A binder for this site faces a mixed chemical problem: it must cover nonpolar side chains and an exposed proline while accommodating the charged residues around them, several in loops. The target was a phage baseplate plug family protein from Desulfovibrio, possibly a single domain of it, and the binder was a helical miniprotein of 93 residues. All structures, and every gain, loss or tie reported here, were computed rather than measured.

Target sequence: MLELPLEATVNQEFLVTLGEQDCTVALYQRGAGMYLDLRVGGVTVCQGAICQPGIGIIQAATDTFEGQLYMLDERSRPDQQQAPQWTGLGTRWRLYWLTPEEVDEVETANFEAALNG

Starting binder: SKEEILLILLFNKLFNFIESLDKREQQKIIKKVVRLLKKFSKGDPKDAKKDANYFKKFIKKKAKKSKDKKQQKKFKFLIEILDLIEKYLKKIQ

The two are predicted to dock like this:
Amino acid sequence: MLELPLEATVNQEFLVTLGEQDCTVALYQRGAGMYLDLRVGGVTVCQGAICQPGIGIIQAATDTFEGQLYMLDERSRPDQQQAPQWTGLGTRWRLYWLTPEEVDEVETANFEAALNG
Amino acid sequence: SKEEILLILLFNKLFNFIESLDKREQQKIIKKVVRLLKKFSKGDPKDAKKDANYFKKFIKKKAKKSKDKKQQKKFKFLIEILDLIEKYLKKIQ
Repeated sequence: MLELPLEATVNQEFLVTLGEQDCTVALYQRGAGMYLDLRVGGVTVCQGAICQPGIGIIQAATDTFEGQLYMLDERSRPDQQQAPQWTGLGTRWRLYWLTPEEVDEVETANFEAALNG
Repeated sequence: SKEEILLILLFNKLFNFIESLDKREQQKIIKKVVRLLKKFSKGDPKDAKKDANYFKKFIKKKAKKSKDKKQQKKFKFLIEILDLIEKYLKKIQ
């Protein structure tokens, strides 16, 4: 697990190595929504993925990106997580990368995936 | 800590999963989740772990009484989530 250090700004883009993956992350707020773009080695994994607190940001193309990104509200209880605002990035709202092994432990208990897959 | 972040994610998953249960079961289970969360939020992982174990025993009893295979699967996944919560609460003691 790694924390991706964030700036409190409306738009940011940065390079980060997640495991052995060289990634470009763009994080930006448009209206009430916080969105993320991800490229791995120049390959676009997602664009405009909404950052909902405690929910995996990368919902598609799991074969291209290993692990998962989570935005967490560090001020509120787990059952009262609030949507991220740019003014609180890096303090109240922090971005984490979970390894595939950590994702396996957290997400294998997904009831709907287990029923349908 | 890593374990605390994983616990927050597991509690979020727990709340989302409970919403998939029928409303009668939701009411009974939500009270136990709120109790467990309050103990975790107080920073008492030993008391929270004990409460998670009691919660798990309660769900195991409901799974044994259930005649619906779909409902039994739901309870088994709830037990798996609680097992992981208990595991990480033990690690932060």

Initially, the binder's first helix lay across target Met1, Tyr70, Leu72, Tyr96, Leu98 and Val106. Its second helix met target Pro78 and Asp79, and its fourth reached Glu105 and Phe111. Each variant carried replacements in the binder and was compared with the reference, the best design up to then, which changed only when a variant beat it.

## Position 84

With leucine 84 to lysine, predicted binding went up. The leucine, in helix 4, had only grazed target Glu105, whereas the lysine packed against it, and binder Leu9 gained contact with target Val106. A long, positive side chain plausibly suited this acidic neighborhood. This variant became the reference.

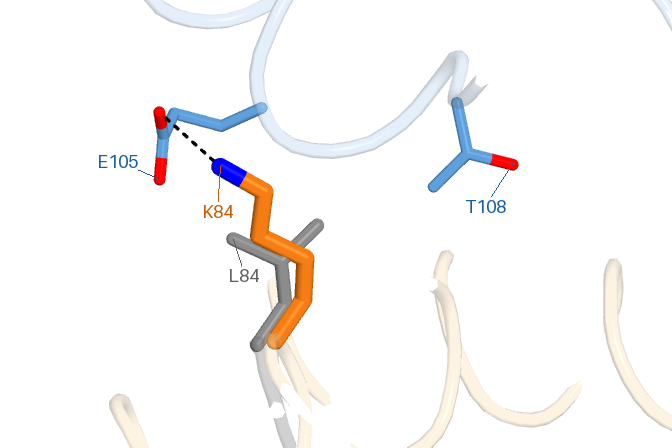
Leucine 84 to lysine near target Glu105 and Thr108, with the old side chain gray, the new one orange and target residues blue. Each close-up shows one of several predicted models, with close polar atoms joined by dashes; the text follows the consensus of the predictions, so the two can differ.

## Position 73

Set against the reference, the lysine 73 to leucine variant was indistinguishable in predicted binding. In helix 4, the lysine had packed against target Ala114 and hydrogen-bonded to its backbone, while the leucine merely brushed Phe111. That hydrogen bond was apparently dispensable.

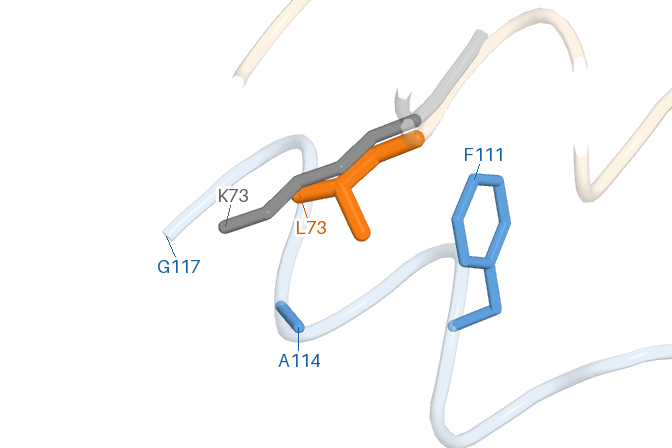
Lysine 73 to leucine near target Phe111, Ala114 and Gly117.

## Position 13

Changing lysine 13 to isoleucine lowered predicted binding. From helix 1, the lysine had lain against target Glu107 and formed a salt bridge with it. Isoleucine touched Val106 instead, and binder Ile5 lost target Leu72. The new nonpolar contact probably could not repay these losses.

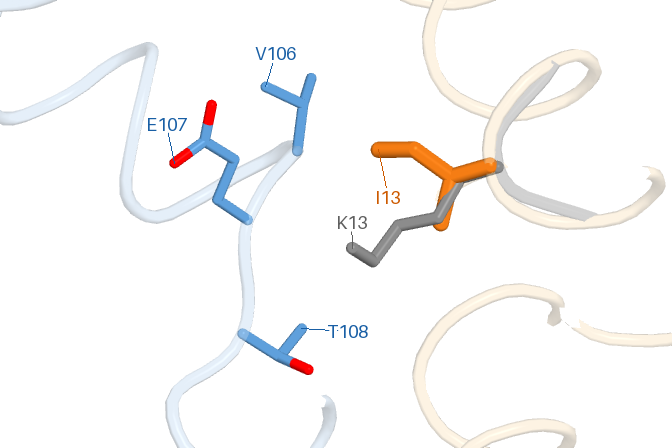
Lysine 13 to isoleucine near target Val106, Glu107 and Thr108.

## Position 5

Isoleucine 5 to leucine appeared to hurt modelled binding badly. Both isomers contacted target Met1, Leu72 and Tyr96, but binder Ile8 lost target Leu72 and binder Lys13 lost its salt bridge. Moving the side chain's branch point may have changed how helix 1 sat on the target.

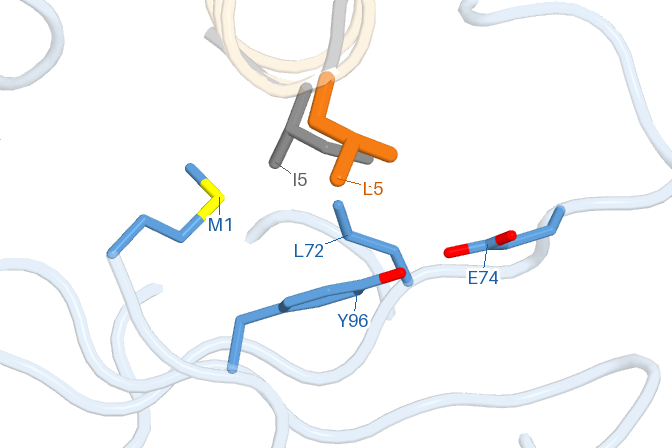
Isoleucine 5 to leucine near target Met1, Leu72, Glu74 and Tyr96.

## Histidine at 81

With isoleucine 81 to histidine built into helix 4, the binder was predicted to be an essentially unchanged partner. A faint contact with target Thr108 gave way to an equally faint one with Ala109, suggesting a peripheral position.

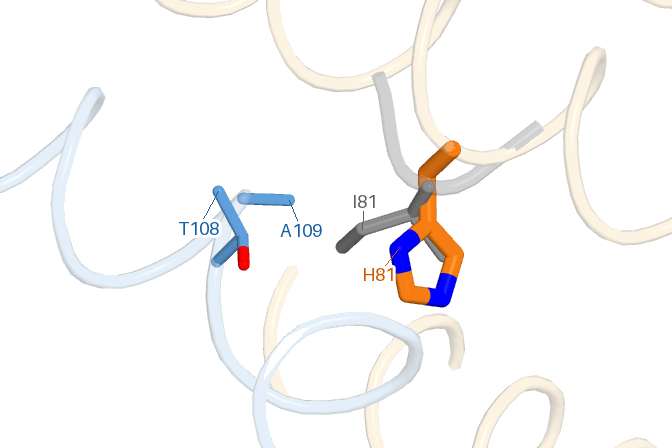
Isoleucine 81 to histidine near target Thr108 and Ala109.

## Asparagine at 81

For isoleucine 81 to asparagine, computed binding went down. The light touch on target Thr108 disappeared with nothing in its place. So small a change hardly explained the result, although asparagine's weak preference for helices may have contributed.

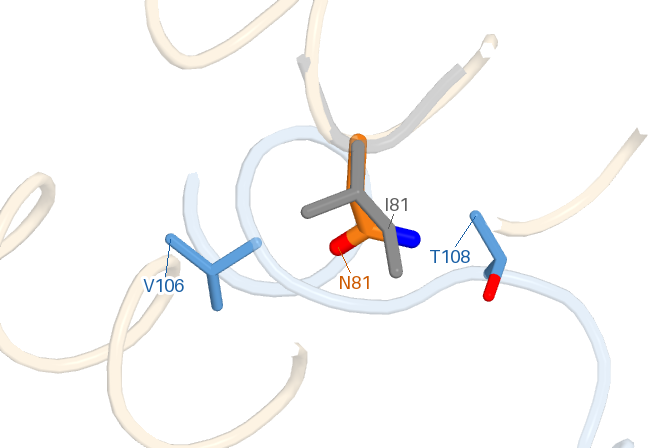
Isoleucine 81 to asparagine near target Val106 and Thr108.

## Position 37

Compared with the reference, the leucine 37 to isoleucine variant was far superior in predicted binding. This helix 2 residue kept target Pro78 and Asp79 and added Arg77, which binder Lys38 and Ser41 now also reached. Branching nearer the backbone seemingly let the helix settle against this loop. This variant became the reference.

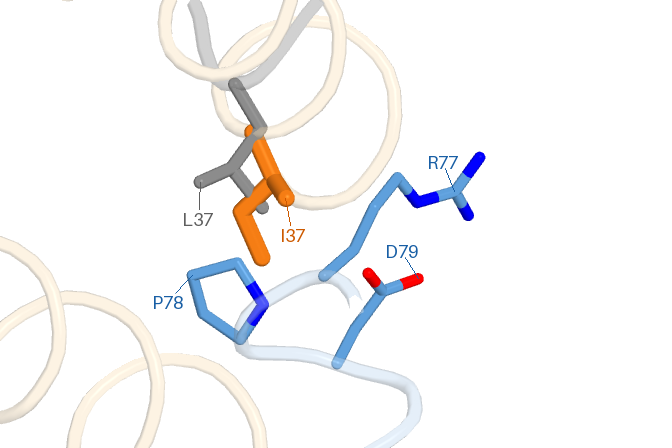
Leucine 37 to isoleucine near target Arg77, Pro78 and Asp79.

## Positions 6 and 8

Making leucine 6 to isoleucine together with isoleucine 8 to phenylalanine raised predicted binding. In helix 1, position 6 kept target Met1 and Val106, while position 8 extended its reach from Leu72 to Pro78 and Gln81. Aromatic rings often pack well on proline, but neither replacement was tested alone. Both entered the reference.

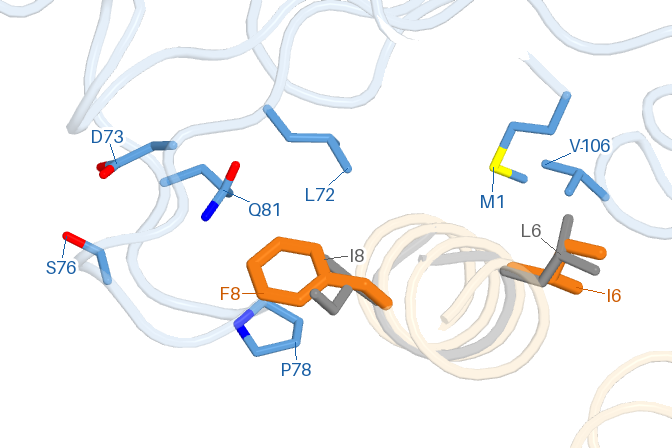
Leucine 6 to isoleucine and isoleucine 8 to phenylalanine near target Met1, Leu72, Pro78, Gln81 and Val106.

## Positions 3 and 74

Glutamate 3 to tyrosine with lysine 74 to arginine looked neutral for modelled binding. Neither original residue held a lasting target contact. The tyrosine in helix 1 made none either, and the arginine in helix 4 only skimmed target Ala114.

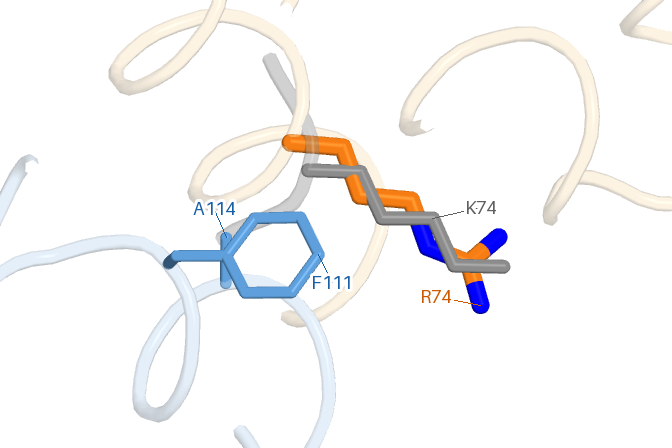
Lysine 74 to arginine near target Phe111 and Ala114.

## Position 8

Introducing phenylalanine 8 to tyrosine gave the target a looser predicted partner. The ring kept target Leu72, Pro78 and Gln81 and added hydrogen bonds to the backbone of Asp73 and Ser76. Those bonds may not have covered the cost of stripping water from the hydroxyl.

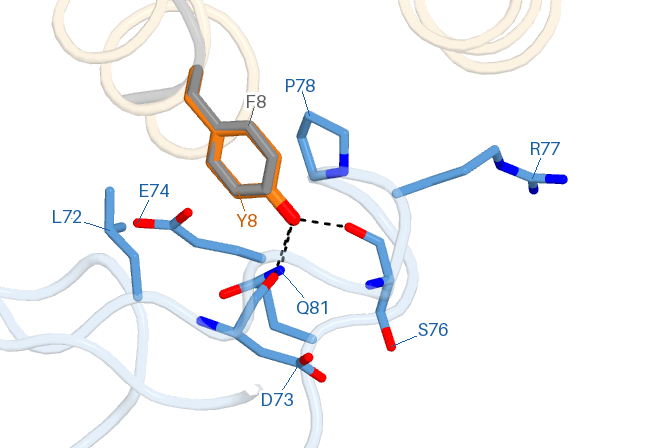
Phenylalanine 8 to tyrosine near target Leu72, Asp73, Ser76, Pro78 and Gln81.

## Position 77

With phenylalanine 77 to tyrosine, predicted binding stayed put. This helix 4 ring remained on target Phe111 and exchanged Thr108 for Ala114, apparently an even trade.

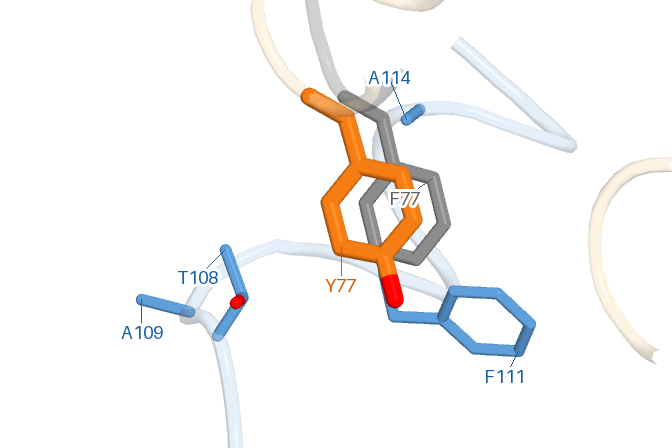
Phenylalanine 77 to tyrosine near target Thr108, Phe111 and Ala114.

## Position 78

The leucine 78 to serine variant roughly matched the reference in computed binding. Neither side chain in helix 4 engaged the target consistently, so the interface had little to lose.

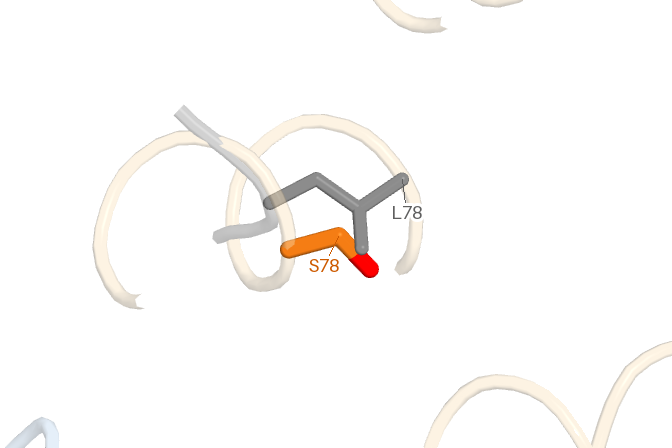
Leucine 78 to serine, with no target residue close enough to be drawn.

## Position 38

Changing lysine 38 to glutamate left predicted binding about level. In helix 2, the lysine had packed against target Arg77 despite their like charges. Glutamate scarcely reached it, although binder Val34 gained a backbone hydrogen bond to that arginine. Relieved repulsion and lost packing may have offset each other.

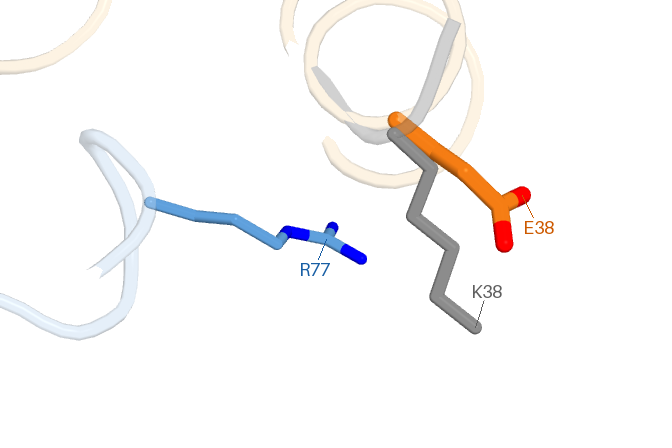
Lysine 38 to glutamate near target Arg77.

## Position 72

Glutamine 72 to methionine seemed to make no difference to modelled binding. This helix 4 position had no persistent target contact before or after, so the extra nonpolar surface found no partner.

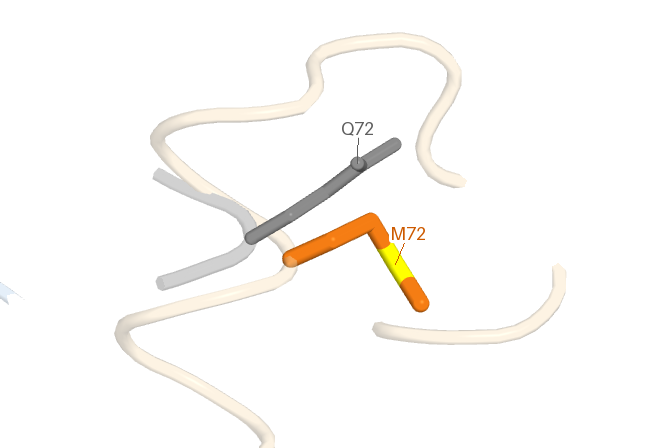
Glutamine 72 to methionine, with no target residue close enough to be drawn.

## Positions 11 and 77

Given phenylalanine 11 to leucine and phenylalanine 77 to tyrosine, the binder was expected to hold the target about as well as before. Leucine preserved the helix 1 contact with target Pro78. The tyrosine left Thr108 and Phe111 for Ala109, Asn110 and Ala113, hydrogen-bonding to Asn110, while binder Ile6 gained target Glu102. The tyrosine's different partners in its two variants suggested a loosely defined edge of the interface.

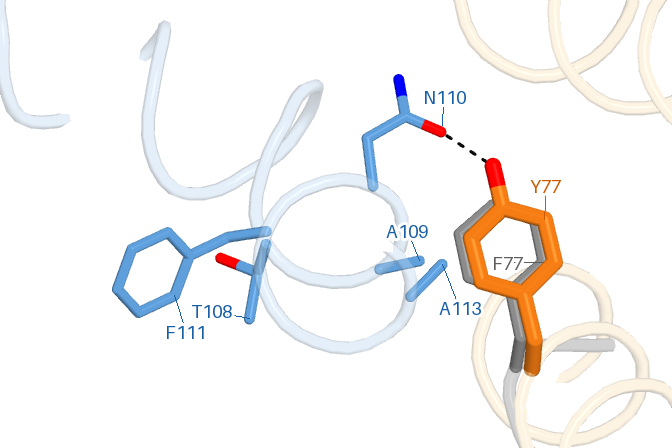
Phenylalanine 77 to tyrosine near target Ala109, Asn110, Phe111 and Ala113.

## Positions 37 and 84

For isoleucine 37 to methionine with lysine 84 to aspartate, predicted binding fell sharply. Methionine lost target Arg77. Lys84 had by now been packing on target Glu105 and hydrogen-bonding to the backbone of Asp104 and Glu105; aspartate did neither and brought negative charge toward these acids. Binder Asn12 and Lys13 also lost their bonds to the target, though Lys74 gained target Leu115. Either replacement, or both, could have caused the drop.

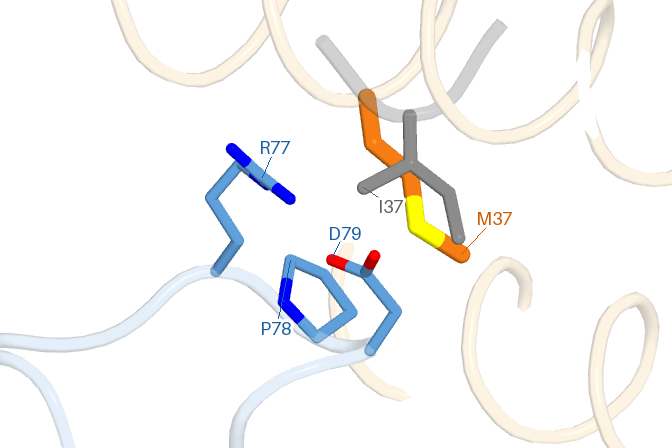
Isoleucine 37 to methionine near target Arg77, Pro78 and Asp79.

## Positions 9 and 76

Beside the reference, the variant with leucine 9 to isoleucine and lysine 76 to valine showed similar predicted binding. In helix 1, isoleucine lost target Gly54 but retained Tyr70, Leu72, Leu98 and Val106, and position 76 in helix 4 stayed off the interface. Binder Lys13 lost its salt bridge, suggesting that this bond was not always essential.

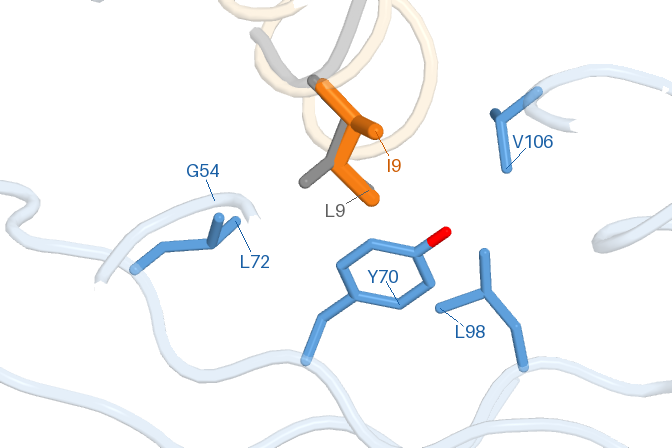
Leucine 9 to isoleucine near target Gly54, Tyr70, Leu72, Leu98 and Val106.

## Position 12

Making asparagine 12 to isoleucine left computed binding much the same. This helix 1 position traded a hydrogen bond to the backbone of target Pro78 for packing on Gly54, Pro78 and Gln81. Binder Ile6 and Lys74 gained contacts while Lys84 lost its packing on target Glu105, and the changes apparently balanced.

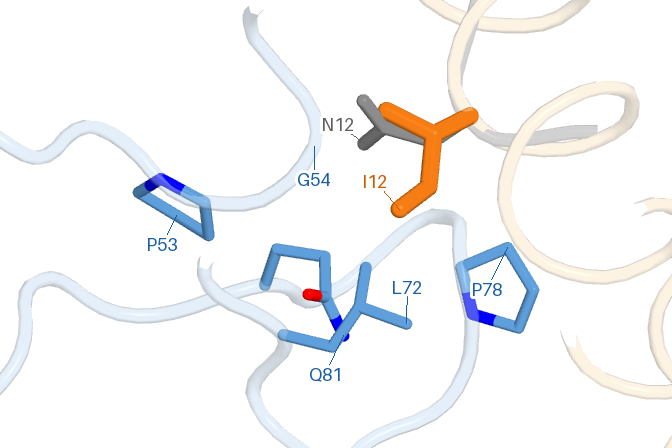
Asparagine 12 to isoleucine near target Gly54, Pro78 and Gln81.

## Positions 15 and 40

Phenylalanine 15 to glutamine with phenylalanine 40 to leucine appeared very damaging to predicted binding. Glutamine in helix 1 still touched target Asp79, but leucine in helix 2 gave up Pro78, and binder Ser41 lost target Arg77. New contacts from binder Phe8, Asn12 and Lys74 did not compensate. Removing two rings probably loosened the fit around this loop, though their separate roles remained unresolved.

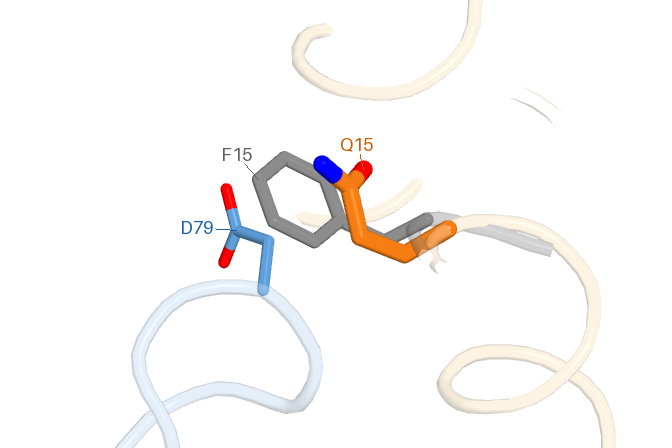
Phenylalanine 15 to glutamine near target Asp79.

## What the target wants

The best design combined leucine 6 to isoleucine, isoleucine 8 to phenylalanine, leucine 37 to isoleucine and lysine at position 84. It was predicted to bind far better than the start, with a confidently modelled interface.

Final binder: SKEEIILFLLFNKLFNFIESLDKREQQKIIKKVVRLIKKFSKGDPKDAKKDANYFKKFIKKKAKKSKDKKQQKKFKFLIEILDKIEKYLKKIQ

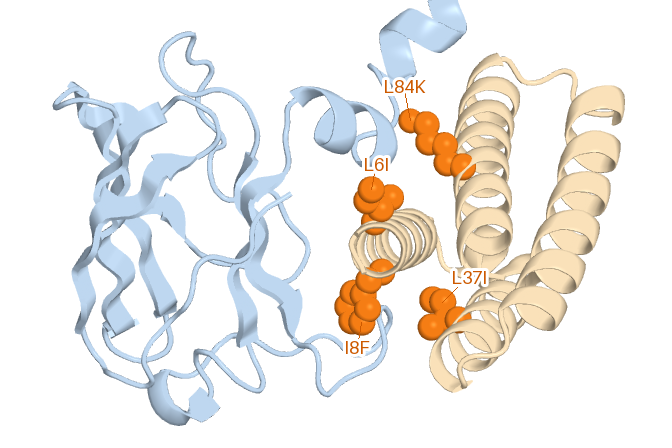
The final complex, with the target pale blue, the binder pale orange and side chains that differ from the start as orange spheres.

The predictions favored nonpolar side chains at binder positions 5, 6 and 9, covering the target patch around Met1, Leu72 and Val106. Shape mattered most clearly at 5, where isoleucine was strongly preferred to leucine. For the target loop from Arg77 to Asp79, they favored isoleucine at 37 and phenylalanine at 8, with the rings at 15 and 40 retained. Facing target Asp104, Glu105 and Glu107, they favored lysines at 13 and 84; binder Lys87 and Tyr88 also engaged Glu105 but were never varied.

They argued against leucine at 5, tyrosine at 8, isoleucine at 13 and asparagine at 81, and against pairing Met37 with Asp84 or Gln15 with Leu40. Positions 12, 38, 73 and 77 tolerated the replacements tried. Overall, the predictions favored close nonpolar fit flanked by positive charge, and extra hydrogen bonds alone did not secure a gain.